Substitutions in a minibinder against a viral nucleotidyl transferase domain

The binder covers a run of β-strand and the neighbouring helices on its target, a polymerase nucleotidyl transferase domain-containing protein from a viral metagenome. This surface mixes basic side chains with aromatic and other hydrophobic ones.

Target sequence: METTKNKLPDNINLFFKELSEYLNTKILYFGSVQRGDYFPGKSDIDVDIFTENEHSIMTKMQHFLNVDKHKFKRFAWRLNHNNTMAYGHKIMYKNKEHNFNVEFSIYNEKYRKCILKEHLAKTDLPFYAIWLLIILKIIYYNLHLLNYDIFKYLKRKVLTFGIGLPDDQFIVLDDSK

Starting binder sequence: MIKVRVYVKNEEQLEKILRKIFDALGPNYGDASALIIYEDGNLYVEFDVDPDDIYYVIRLLAEQ

Modelled complex:
């Protein structure tokens, strides 16, 4: 996961190389950059950083990225494969000079194995799930026929189906309005 | 999606509330994640929810 299946522009590769050297740690790619449904210039670049000291890494990242510390958000993620609750920090970074977006997720090293397992499951989607994602992204990005909320909902449904998770539904009880 | 913010009494209750929220949203949301926010000395959990699910989530959390 230190490389991508989709070729990234040289300036983006240089950015991550310089950042990795500055942090003295590896930056791991996941999500659509590892799959056939990556849309260059439209899809965000998703990366993980694992560390023994999250605060130290965030302080260095604040300086390298030139962002305020409050942009780092603490979050919790329940992993599907083992129901483990993983905690970390994330930041959405927009590089305006080169027009690309990165979602950084920063975790303690103790979560490395379980998080990488979860990401690998989403990387090796069946062929039909990849095609459904491509079609959905064409409808959203090229045809503009979906709003963002519907797009995110359908994208989540396709990913859930492609991993083979149970399709349990929670229905809002409209009578309770 | 809309953002919902839920008050959490303390850090000890944080994982319990998160699991309750994630159970209420279920696998239909794919990734079960939420933000953890401290504001004015109070602890909150913030997450995105489909407007169609809001009343179900509120009722479930109120049954505590």

All complexes here are modelled, and the binding outcomes are predicted from them rather than measured. In what follows, residues numbered up to 64 belong to the binder and higher numbers to the target. Initially, the binder's second strand pairs with the target backbone at R74 and A76, while its first helix lies over A76, R78, M85 and Y87. Each mutant is made from, and compared with, the current lead.

1. S33T/D50F alters a second-strand serine resting against target W77 and a loop aspartate that grazes Y153. The pair is predicted to enhance affinity and becomes the current lead. T33 keeps the W77 contact, and F50 lies against Y153. Aromatic packing is a plausible cause, although neither substitution is tested alone.

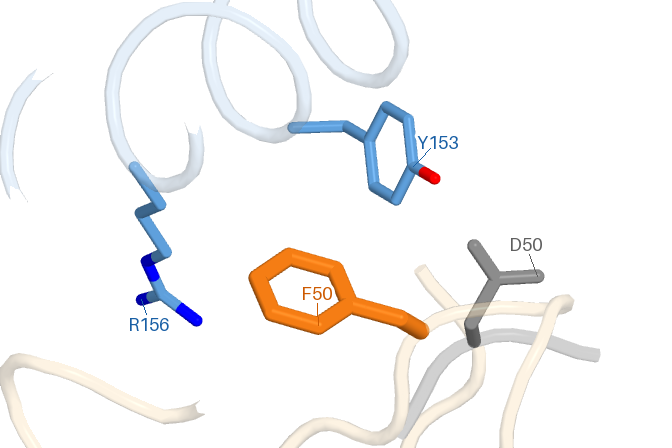
D50F beside target Y153 and R156, with the old side chain gray, the new one orange and target residues blue. In every panel, a dashed line is a polar contact in that particular model; the text follows the consensus of the predictions, so the two can differ.

2. G30P replaces a loop glycine whose backbone hydrogen-bonds to target T160. In this model, it appears to leave binding no better or worse, and it is not kept. Proline rests against T160 in a shifted pose, where new first-helix packing may offset lost polar contacts.

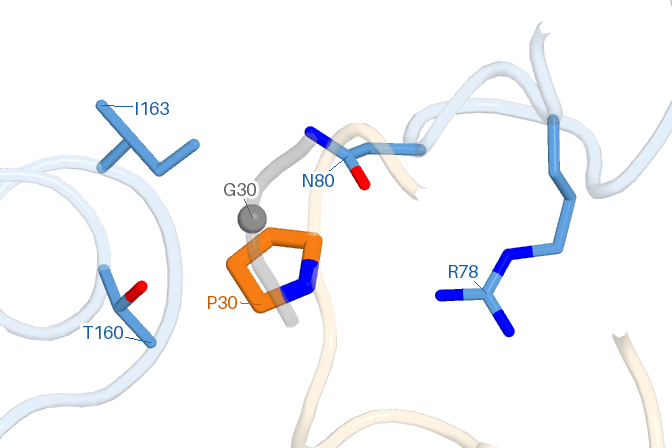
G30P with target R78, N80, T160 and I163.

3. D23N neutralises a first-helix aspartate salt-bridged to target R78. We would expect binding on par with that of the current lead, which stays. N23 contacts I171 and L173 and hydrogen-bonds to the I171 backbone, perhaps compensating for the lost bridge.

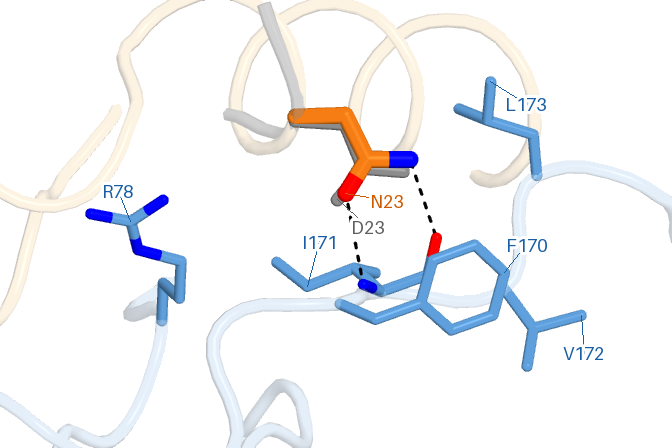
D23N with target R78, I171 and L173.

4. D52E lengthens a second-helix aspartate that has no stable target contact. Predicted affinity rises, and the substitution is carried forward. E52 hydrogen-bonds to Y153 and forms a salt bridge with K157, suggesting that the extra methylene brings the carboxylate within reach.

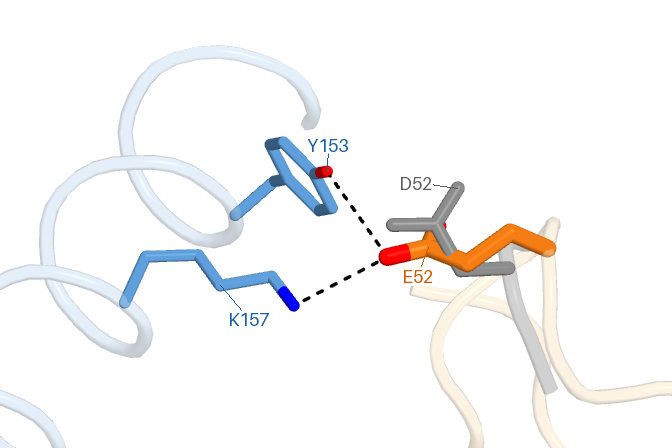
D52E with target Y153 and K157.

5. L18M/D53P changes a first-helix leucine lying against target A76 and Y87, and a second-helix aspartate without a lasting partner. Modelled with the target, this mutant seems a far weaker binder and is discarded. M18 adds contact with M85, but the pose moves and loop hydrogen bonds to R78 disappear. Proline may disturb its helix, although the two effects cannot be separated.

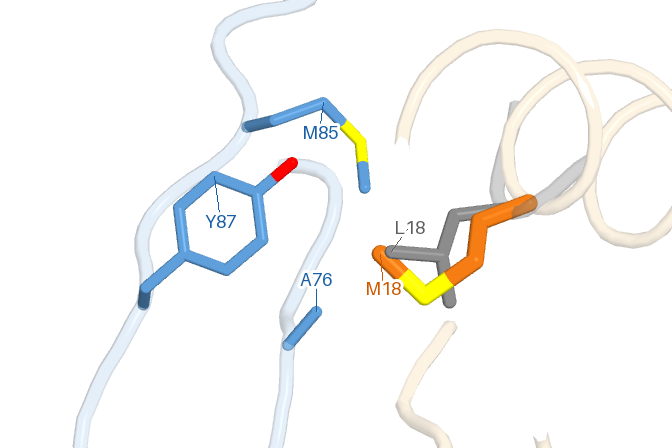
L18M with target A76, M85 and Y87, the old binder superimposed on the new pose.

6. G30P is now made alongside E52, where the glycine backbone hydrogen-bonds to target R78. The substitution enhances predicted affinity and joins the current lead. P30 nestles against T160 and I163, while the binder's Y29 backbone bonds to R78. The I163 contact, absent in mutant 2, suggests that the rigid ring helps only when the loop is suitably placed.

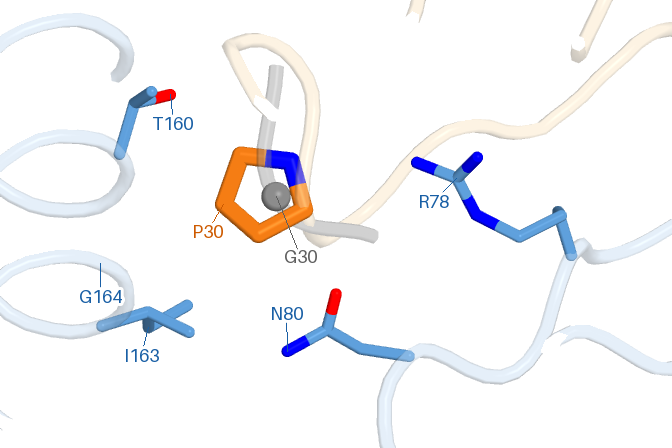
G30P with target R78, T160, I163 and G164.

7. L35D/V57A changes a second-strand leucine that brushes target K73, R74, F75 and K90, and a second-helix valine with no persistent target contact. In the model, the pair leaves binding far worse and is dropped. D35 forms a salt bridge with K90, but the binder shifts and loses loop bonds to W77 and R78. Either loss of hydrophobic bulk could unsettle the fold.

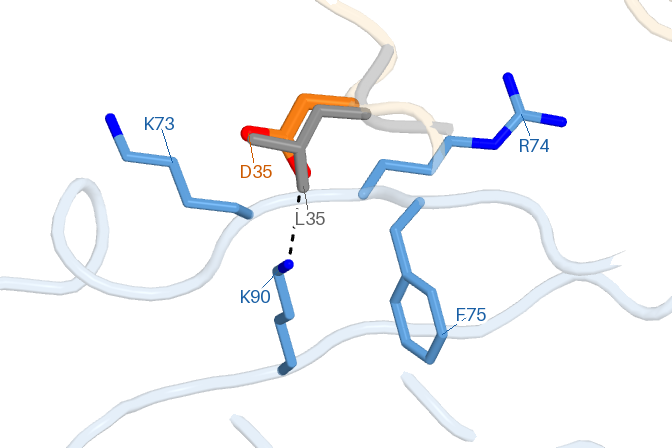
L35D with target K73, R74, F75 and K90.

8. E52K reverses the charge of the glutamate that engages target Y153 and K157. We would expect weaker binding than the current lead's, so E52 stays. The lysine finds no stable partner, the pose changes, and binder F50 loses contact with R156 and K157. Repulsion from this basic helix is a likely cause.

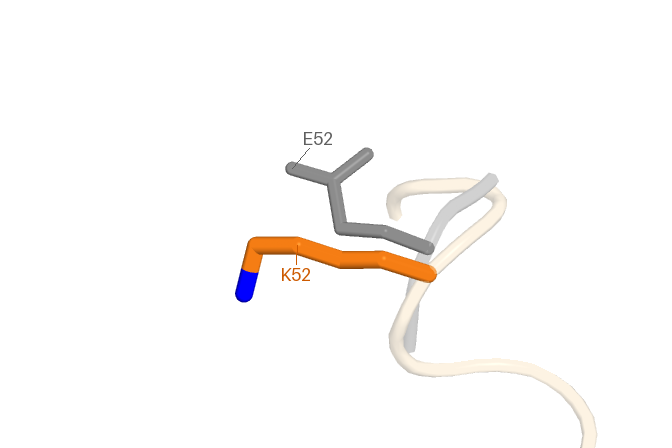
E52K, with the old binder superimposed on the new pose.

9. P27K/E52D replaces a loop proline lacking consistent target contact and shortens the glutamate bonded to Y153 and K157. Computed affinity falls sharply, and neither substitution is kept. K27 touches target P166, but D52 is unpartnered in the altered pose. This fits the need for reach inferred from mutant 4, though removing the proline may also matter.

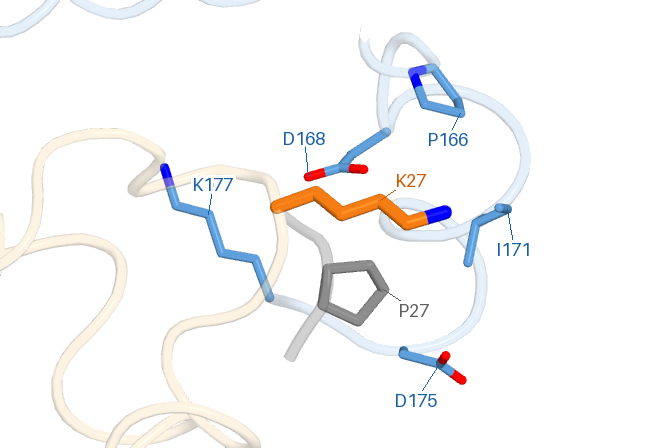
P27K with target P166, D168 and I171.

10. T33Q/P51D changes the strand threonine against target W77 and a second-helix proline against Y153. The modelled mutant seems a weaker binder and is set aside. Q33 adds F75 contact and a hydrogen bond to K90, whereas D51 leaves Y153 and the pose shifts. Lost proline packing may outweigh the gains, but neither substitution is isolated.

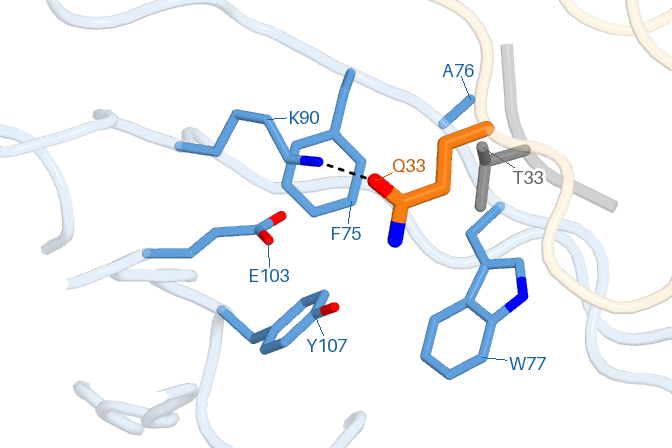
T33Q with target F75, W77 and K90.

11. D48E extends a third-strand aspartate salt-bridged to target R156. The substitution is predicted to reduce affinity and is rejected. E48 pairs with K152 instead, suggesting that the particular partner matters as well as the charge.

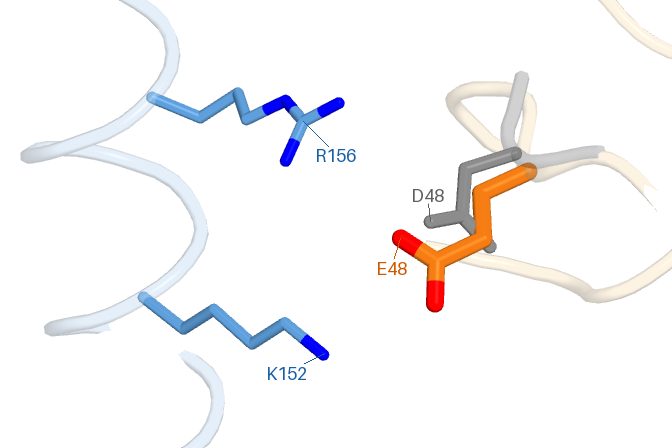
D48E with target K152 and R156.

12. A32M enlarges a loop alanine whose backbone pairs with that of target R78. In this model, binding appears worse, so alanine stays. The pairing survives, but binder Y29 and D31 lose their hydrogen bonds to R78 and W77, respectively. The added bulk may displace the loop.

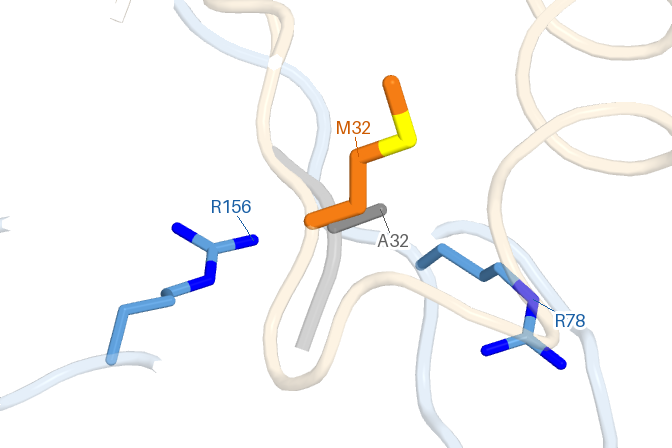
A32M with target R78 and R156.

13. F22I replaces a first-helix phenylalanine lying across target A76, R78 and M85. We would expect far weaker binding than the current lead's, and F22 is retained. The mutant cannot be placed reliably on the target, so no contacts explain the result. Plausibly, the shorter, branched isoleucine cannot cover the same surface.

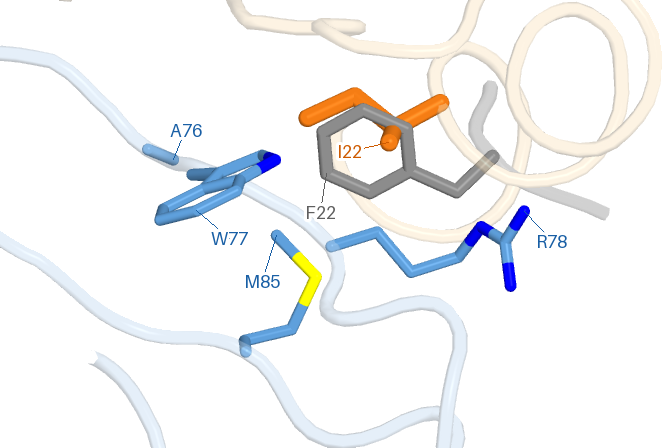
F22I with target A76, R78 and M85.

14. L18F/N28E changes the leucine against target A76, M85 and Y87, and a loop asparagine that skims T160. Predicted affinity falls steeply, and the pair is discarded. The E28 backbone bonds to T160, while F18 contacts A76, W77, R78 and M85. Binder F22 loses its packing there, suggesting competition between the rings, although N28E may contribute.

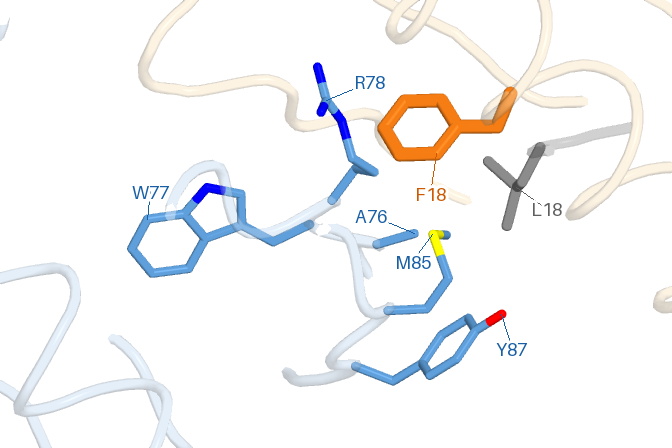
L18F with target A76, W77, R78, M85 and Y87.

15. I36F replaces a second-strand isoleucine that pairs with the target R74 backbone and touches R74, F75 and Y87. Modelled in complex, the mutant seems to bind more weakly and is not kept. F36 preserves these contacts and adds A76, but binder E11 loses its salt bridge to R74, perhaps because the ring displaces the arginine.

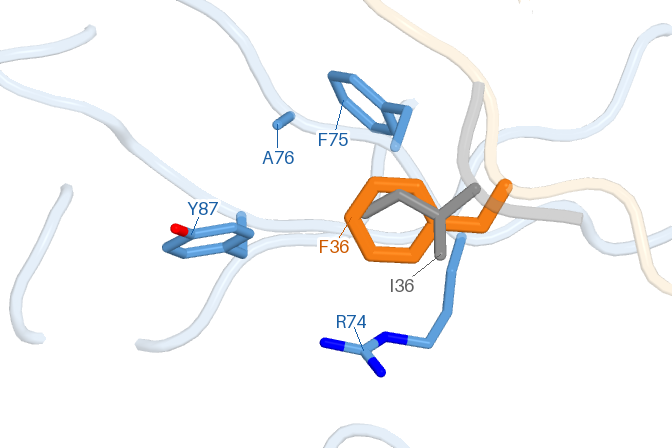
I36F with target R74, F75, A76 and Y87.

16. P30S/D48N removes the proline against target T160 and I163 and the charge paired with R156. The pair is predicted to reduce affinity greatly and is rejected. S30 touches only T160, and N48 has no stable partner. Both losses may contribute.

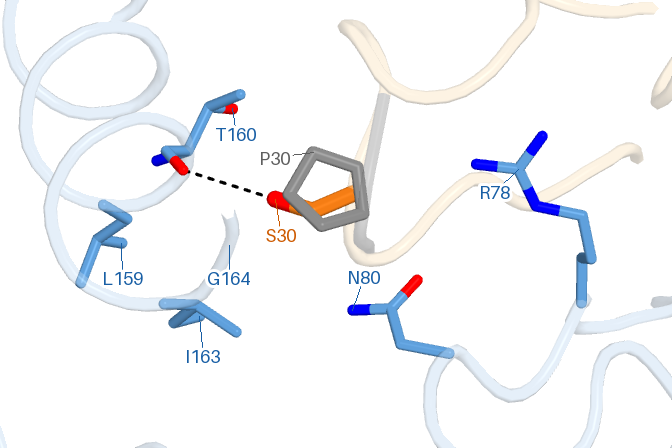
P30S with target R78, T160 and I163.

The best design overall is mutant 6, which carries G30P/S33T/D50F/D52E. It has a confidently modelled interface and is predicted to bind far better than the starting binder.

Final binder sequence: MIKVRVYVKNEEQLEKILRKIFDALGPNYPDATALIIYEDGNLYVEFDVFPEDIYYVIRLLAEQ

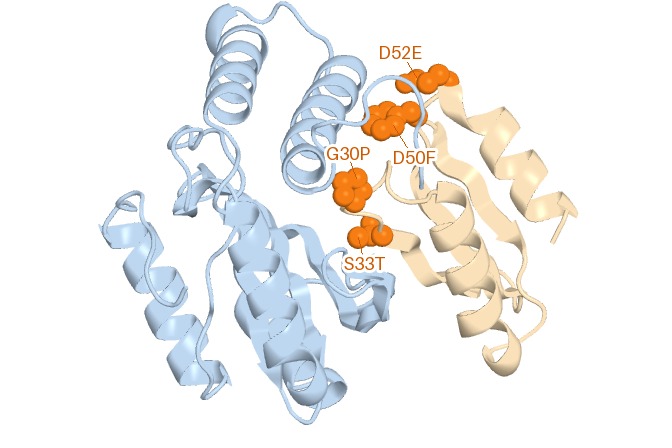
The final complex, with the target pale blue, the binder pale orange and side chains that differ from the start as orange spheres.

Along the target's strand, the predictions favour backbone pairing through binder A32, A34 and I36, with a small side chain at 32, isoleucine rather than phenylalanine at 36, and T33 against W77. Beside it, an aromatic F22 and an aliphatic L18 cover the patch around target A76 and M85. Against the target's helices, they favour proline at 30 where it reaches I163, and acids of matched length: aspartate at 48 for R156 and glutamate at 52 for Y153 and K157. F50 and P51 supply packing against Y153.

The models disfavour positive charge at 52, added bulk at 32 or 36, and loss of the ring at 22. Paired substitutions also argue, less directly, against an aromatic residue at 18, an acid at 35 or proline at 53. New contacts seldom improve predicted binding when they cost the loop its hydrogen bonds to target W77 and R78.